The target is the large ribosomal subunit protein bL21 from Chloroflexus aggregans.

Target sequence: MYAIIRDRGMQYRVEPGQVLTIDLLKAEPGSQIELGEVLLVGNGEQVKIGSPLVEGAVVRAEVLGEKKGEKIVVFRYRNKTRYRRRTGHRQRYTQIRISEIVA

Starting nanobody, numbered sequentially along the chain: QVQLVESGGGLVQAGGSLRLSCAASGSISSIILEGWYRQAPGKQRELVATIFSNGNTNYADSVKGRFTISRDNAKNTVYLQMNSLKPEDTAVYYCRHLYQRGSGGEDYWGQGTQVTVSS

Backbone model:
């Protein structure tokens, strides 16, 4: 069984047991969350397609914790001059593990 | 397969310290996270502390400042240093390893070690 979900403008294909990295979410590590924007559910030969959401469907996941991405260097240009400013930055993400698809 | 062996539990007076160890053996693969969870009688299992493969740690609010998770990669062992123990820390403590398997994770849990904190 799999689902296509939408979370804060991003789409993910998910299956039970899968580990996903998503945009940072303010949730306690170890807590359970529900991802309620389910666009499609596939179960073997059967497919439920939402209009736009599959009614009554949710995806449950465990919050594993926060993860920072790779360090990147950010360049900036200002006022038509070739002014370069280098800063270090690491995007913050939440890792989750899909526990079940309720459909 | 992976085997987890927990040790270091026992009976301790309030204010005391214990150090839990979790040694992993077998077919160790890419680690996502390792950690400690606990379950008191009549309660649900709760996260105590986790450490990601990149070294990031997470702690339950109830143990911050008192407990420290660490890893010894050479021994494939994860430790939980528990200081300033309180009676409410009494529980069975479980070691967890989550390994990368393709896009998913493979969970392993220890059998648990009892920690009892007397008042």
């Amino acid at each position: 069984m799999y689902a296509i979900i939408r979370d804060r403008g991003m789409q993910y294909r998910v299956e039970p047991g899968q580990v996903l990295t998503i945009d940072l979410l303010k949730a306690e590590p170890g807590s359970q969350i529900e991802l309620g924007e389910v666009l499609l559910v596939g179960n073997g030969e059967q497919v439920k397609i939402g209009s736009p959401l599959v009614e009554g469907a949710v995806v449950r996941a465990e919050v594993l914790g926060e993860k920072k991405g790779e360090k990147i260097v950010v360049f900036r240009y200002r006022n038509k001059t070739r002014y370069r400013r280098r800063t270090g930055h690491r995007q913050r993400y939440t890792q989750i593990r899909i526990s079940e698809i309720v459909a | 397969q992976v085997q987890l062996v927990e040790s270091g539990g026992g009976l301790v007076q309030a204010g005391g310290s214990l150090r839990l160890s979790c040694a992993a053996s077998g077919s160790i693969s890419s680690i996502i996270l390792e950690g400690w969870y606990r379950q008191a009688p009549g309660k649900q299992r709760e996260l105590v502390a986790t450490i990601f493969s990149n070294g990031n740690t997470n702690y339950a609010d109830s143990v911050k400042g008192r407990f420290t998770i660490s890893r010894d990669n050479a021994k494939n062992t994860v430790y939980l240093q528990m200081n300033s123990l309180k009676p409410e820390d009494t529980a069975v403590y479980y070691c967890r390893h989550l390994y990368q398997r393709g896009s998913g994770g493979e969970d392993y849990w220890g059998q648990g070690t009892q920690v009892t904190v007397s008042s």

All the structures and binding outcomes here come from computation, and none has been measured.

What does S53D do in CDR2, where the serine has no stable contact with the target? Predicted affinity is higher. D53 forms a salt bridge with the target's K67, while the binder's N54 settles against K67 and hydrogen bonds to the backbone of target K68. The charge pairing probably draws the loop in. This variant becomes the best design so far.

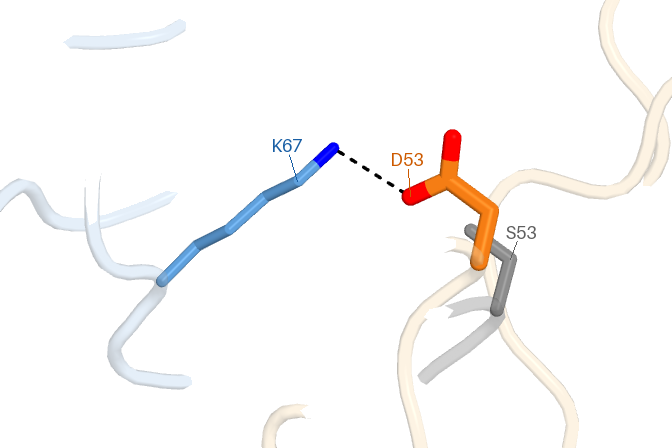
S53D beside the target's K67, with the old side chain in gray, the new one in orange and target residues in blue. The close-ups each come from a single predicted structure, whose polar contacts are dashed; only those that persist from model to model count as bonds in the text.

How about E106D in CDR3, shortening a glutamate that only grazes the target's R97? Predicted affinity hardly moves. The aspartate makes no lasting contact, and there was apparently little to lose. E106 stays.

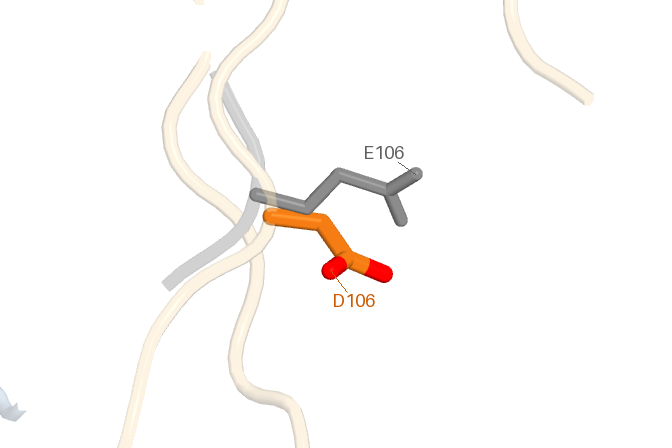
E106D, with no target residue near enough to draw.

What happens with F52K/G104Y? In CDR2, F52 lies against the target's L64, G65, K67 and Q95, while G104 in CDR3 just brushes target G17, Q18 and V19. The predicted effect is positive. K52 hydrogen bonds to Q95, and Y104 covers target E15, G17 and Q18, with a hydrogen bond to E15. The binder's S103 also gains a hydrogen bond to Q18. These gains seem to outweigh losing the D53 salt bridge and the contact of framework L47 with target P29 and G30, though neither substitution can be credited alone. Both are carried forward.

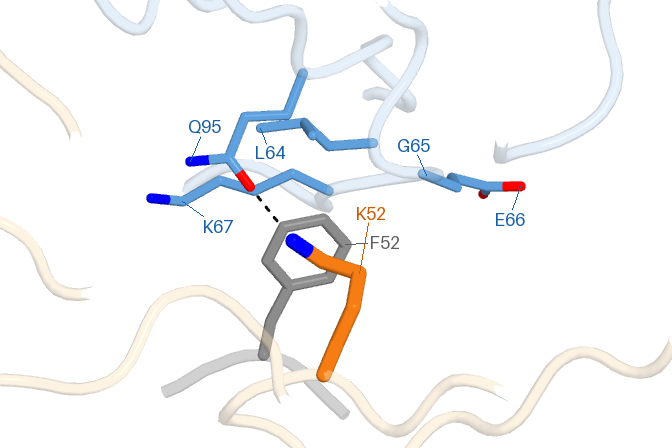
F52K with target residues L64, G65, E66, K67 and Q95.

What comes of N56Y, at a CDR2 position with no steady hold on the target? The predicted effect is neutral. The tyrosine only skims the target's E66 and K68, probably burying too little surface to matter, and is not kept.

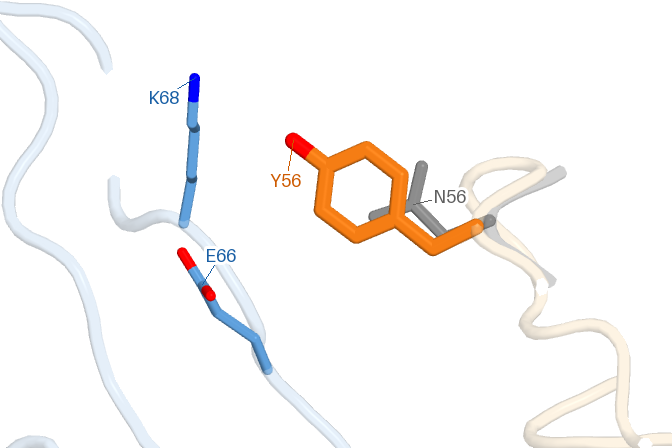
N56Y near the target's E66 and K68.

And N56Y/N58G, which also removes a CDR2 side chain resting on the target's P29? Again, predicted affinity is about the same. Y56 now leans on target E66, and the binder's N54 hydrogen bonds to that residue's backbone. However, G58 loses P29, and the binder's D107 stops packing against target R97. Gains and losses may cancel, and neither substitution is adopted.

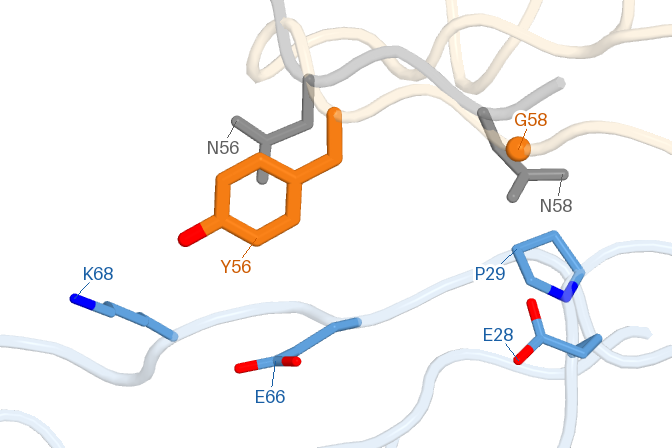
N56Y/N58G with target residues E28, P29, E66 and K68.

What does R96K change in CDR3, where the arginine forms a salt bridge with the target's E62 but sits near the like-charged target R97? Predicted affinity stays level. The lysine hardly reaches E62, and D107 again loses its packing on R97. Meanwhile the binder's K52 meets target L64, and N58 hydrogen bonds to the backbone of target P29. The salt bridge may be worth little, or these shifts may compensate. R96 remains.

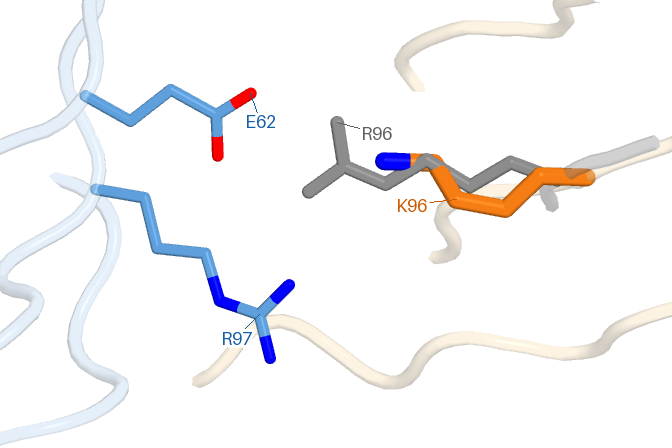
R96K with the target's E62 and R97.

How does N58W/D107W fare? N58 rests on the target's P29, and D107 in CDR3 lies against target R97 in a salt bridge. Predicted affinity is higher. W58 spreads over the target's E28 and P29 loop and hydrogen bonds to E28, while W107 covers target E62, L64 and R97. Elsewhere, K52 packs against Q95, R96 is no longer close to R97, and S103 loses its bond to Q18. Broad rings suit proline, leucine and the hydrocarbon stems of charged residues, which plausibly repays the lost salt bridge. The pair joins the best design so far, its separate contributions unknown.

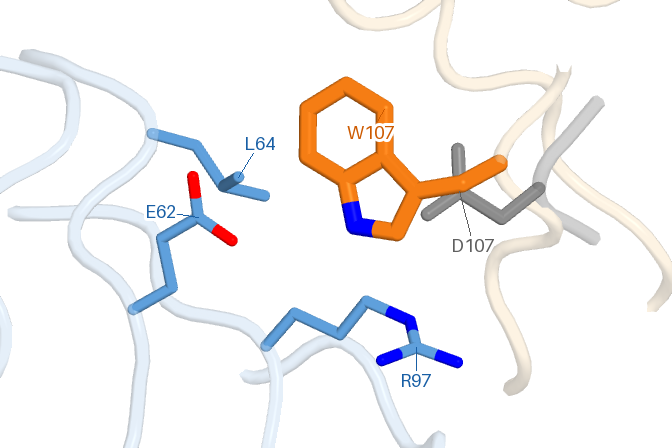
D107W with target residues E62, L64 and R97.

What about I32W/Y104I? I32 in CDR1 touches the target's V19, and Y104 covers target E15, G17 and Q18, hydrogen bonding to E15. The predicted effect is strongly negative. W32 still meets V19 and I104 keeps the tyrosine's neighbors, but the hydrogen bond is gone. The binder's K52 also loses its packing on Q95, and L98 its packing on R97. Either the bulk at 32 or the missing phenol at 104 could be responsible, and both substitutions are dropped.

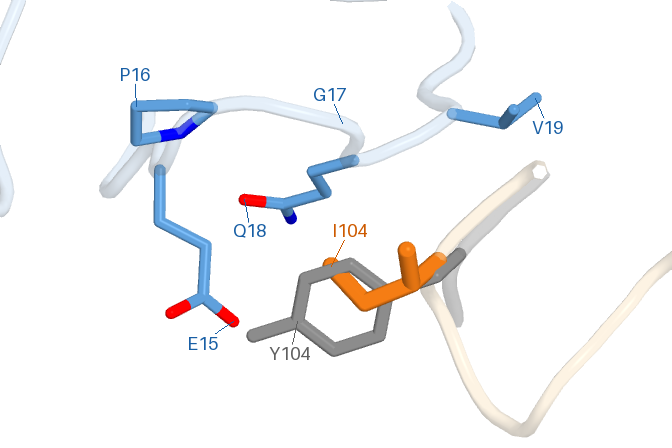
Y104I with target residues E15 through V19.

What follows from K52L, replacing a lysine that runs along the target's G65, E66 and Q95 and hydrogen bonds to Q95? Predicted affinity is much lower, and the binder can no longer be placed reliably. Leucine cannot make that hydrogen bond, but neither could the original phenylalanine, so its shorter, branched shape may matter too. K52 stays.

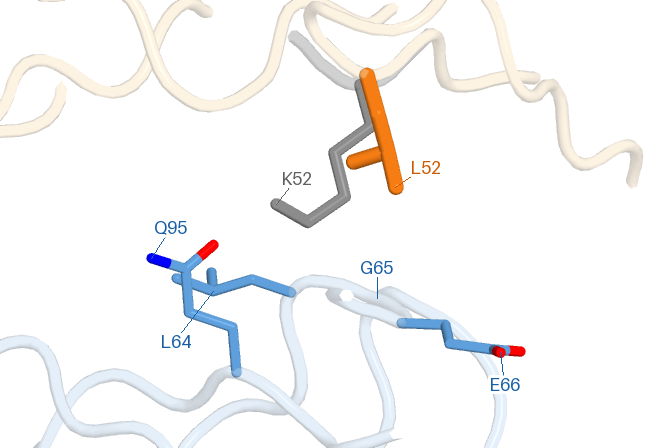
K52L overlaid on the earlier design's pose, with target L64, G65, E66 and Q95.

How does W58Y compare, given that the tryptophan covers the target's E28 and P29 and hydrogen bonds to E28? There is no clear change in predicted affinity. Tyrosine reproduces those contacts, suggesting that either ring with a hydrogen bond donor will serve. W58 is retained.

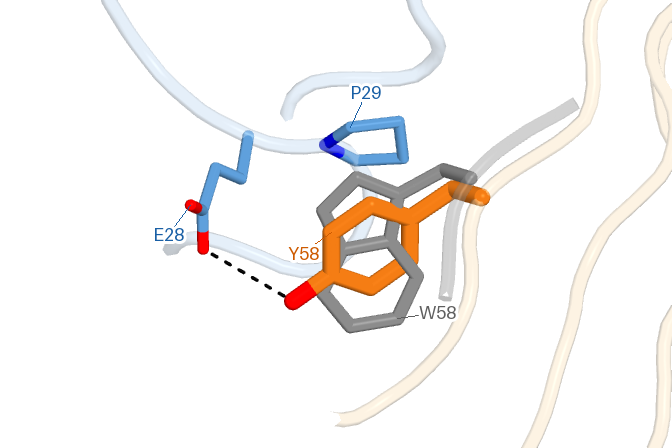
W58Y against the target's E28 and P29.

What does K52L/E106Y give? It replaces the lysine lying along target G65, E66 and Q95, and a glutamate with no regular partner. Predicted affinity is far lower, with no dependable binding mode. K52L alone does as much, so this shows only that Y106 does not rescue it. The variant is set aside.

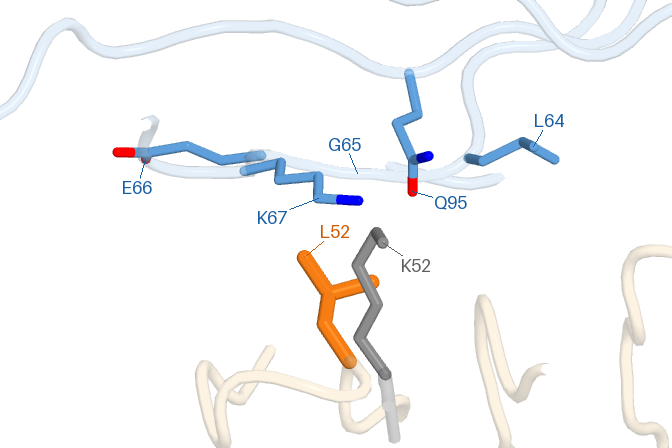
K52L with target residues L64, G65, E66, K67 and Q95.

And K52L/N56Y, changing that same lysine together with the unengaged N56? The predicted effect is heavily negative, and the binder's position is again uncertain. Losing K52 is the likely cause, and neither substitution goes forward.

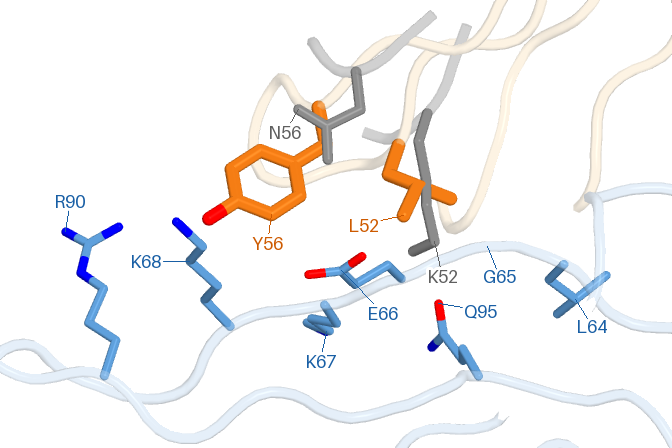
K52L/N56Y with target residues L64 through K68, R90 and Q95.

What does N56Y do alone, now that W58 and W107 are present and N56 still has no stable contact? Predicted affinity is lower. Y56 lies against the target's E66, which does not explain the decline. The same substitution was neutral earlier, so its effect appears to depend on the surrounding design. N56 stays.

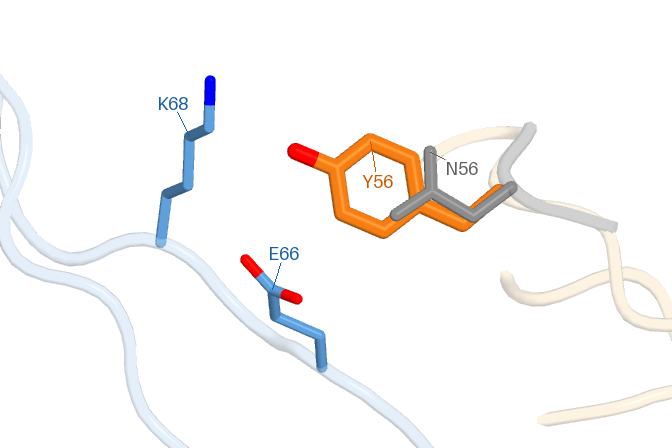
N56Y beside the target's E66 and K68.

What happens with G105D in CDR3? The glycine's backbone hydrogen bonds to the backbone of target G17, and also to target R97. Predicted affinity is sharply lower, and no convincing pose emerges. Although aspartate could in principle pair with R97, this close backbone approach probably leaves no room for it, or needs a conformation that favors glycine. G105 is kept.

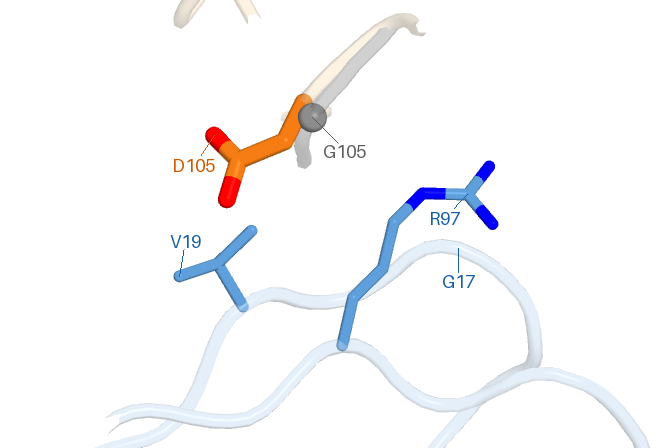
G105D overlaid on the earlier design's pose, with target G17, V19 and R97.

How about T50F/L98I? T50 in CDR2 lightly touches the target's P29, and L98 in CDR3 sits against target L64 and R97. The predicted effect is very negative, leaving the complex poorly defined. Phenylalanine may crowd the interface, or isoleucine's earlier branch may fit badly where leucine sat. The two cannot be told apart here, and both are discarded.

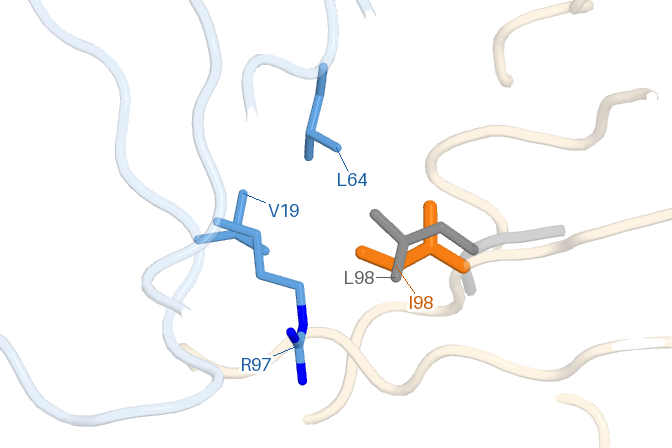
L98I with target residues V19, L64 and R97.

What is the effect of R96T/Y104D? R96 pairs with the target's E62, and Y104 covers target E15, G17 and Q18. Predicted affinity is much lower, without a trustworthy pose. Threonine cannot form the salt bridge, and aspartate would replace a ring bonded to E15 with a like charge. R96K weakened that bridge at no evident cost, which casts some suspicion on Y104D without proving it. Neither is kept.

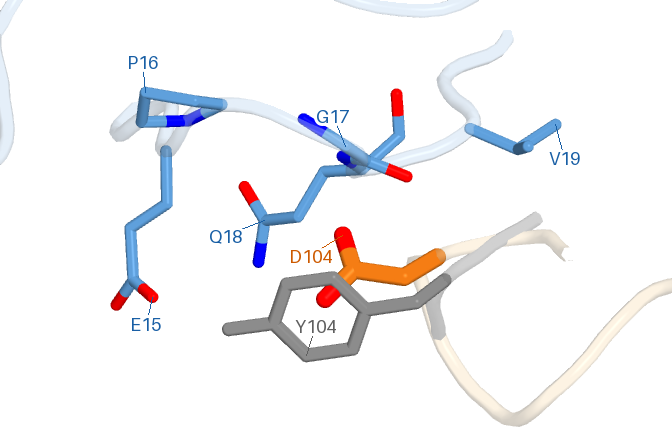
Y104D overlaid on the earlier design's pose, with target E15 through V19.

What about K52L/W58G, changing both the lysine at target G65, E66 and Q95 and the ring on target E28 and P29? The predicted effect is strongly negative, and the binder has no reliable placement. Glycine presumably gives up the ring's contacts, but K52L alone could account for the result. The best design so far stands.

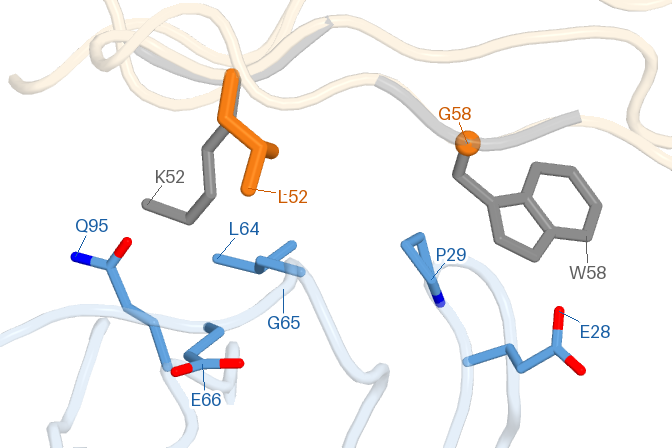
K52L/W58G overlaid on the earlier design's pose, with target E28, P29, L64, G65, E66 and Q95.

How does K52S behave, putting a small polar side chain where lysine meets the target's G65, E66 and Q95? Predicted affinity is far lower, again with an uncertain pose. Serine can hydrogen bond but is probably too short to span the gap. Taken with leucine and the original phenylalanine, this suggests that reach matters here. The lysine remains.

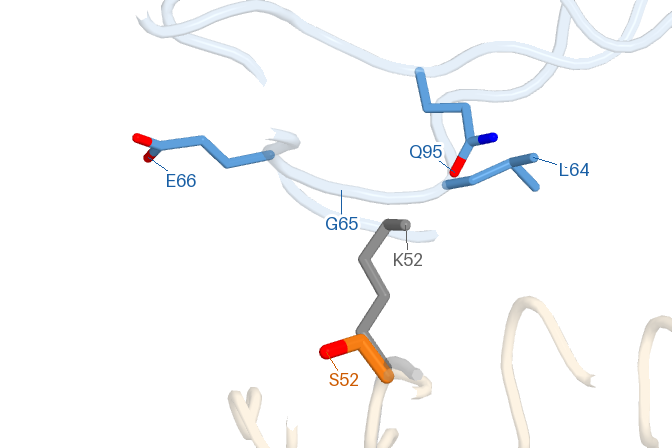
K52S overlaid on the earlier design's pose, with target L64, G65, E66 and Q95.

What does S103Q do in CDR3, where the serine makes a backbone-to-backbone hydrogen bond with the target's V19? Predicted affinity is essentially unchanged. Q103 makes the same bond, so the side chain seems to matter little. S103 is left in place.

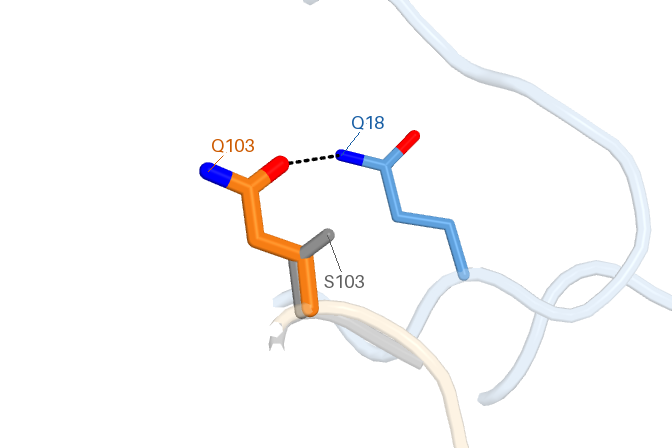
S103Q near the target's Q18.

The best design overall carries F52K/S53D/N58W/G104Y/D107W. Its predicted affinity is much higher than that of the starting nanobody, although its modelled interface is only moderately confident.

Final sequence: QVQLVESGGGLVQAGGSLRLSCAASGSISSIILEGWYRQAPGKQRELVATIKDNGNTWYADSVKGRFTISRDNAKNTVYLQMNSLKPEDTAVYYCRHLYQRGSYGEWYWGQGTQVTVSS

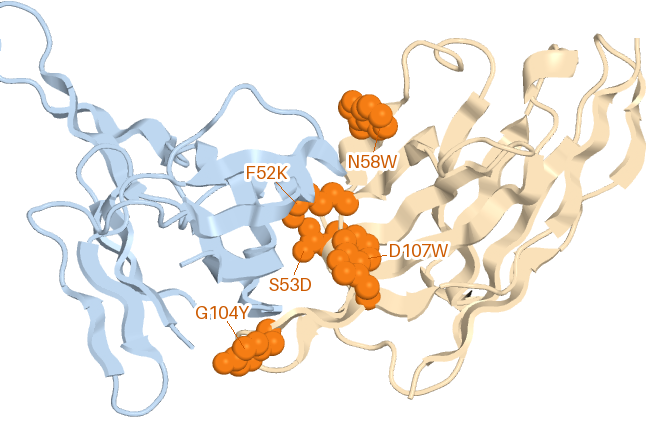
The final complex, with the target in pale blue, the binder in pale orange and side chains that differ from the start as orange spheres.

Against this target, the predictions favor a CDR3 that pairs its backbone with the strand at G17 and V19, through a glycine at binder position 105 and a serine or glutamine at 103. They also favor aromatic side chains at three binder positions: tyrosine at 104 by the target's E15, tryptophan or tyrosine at 58 over E28 and P29, and tryptophan at 107 across E62, L64 and R97. All three arrived in paired substitutions, so their individual worth is uncertain. Binder position 52 needs a long side chain in these models, with lysine reaching the target's Q95. The binder's I32, L33 and L98 supply nonpolar contact with target V19 and L64.

Salt bridges look less decisive. The one from binder D53 accompanies an early predicted gain but later disappears, and the one from R96 could be weakened without a predicted loss. The predictions argue against leucine or serine at 52, aspartate at 105 and, in the final design, tyrosine at 56. They also disfavor I32W/Y104I, T50F/L98I and R96T/Y104D, though only as pairs.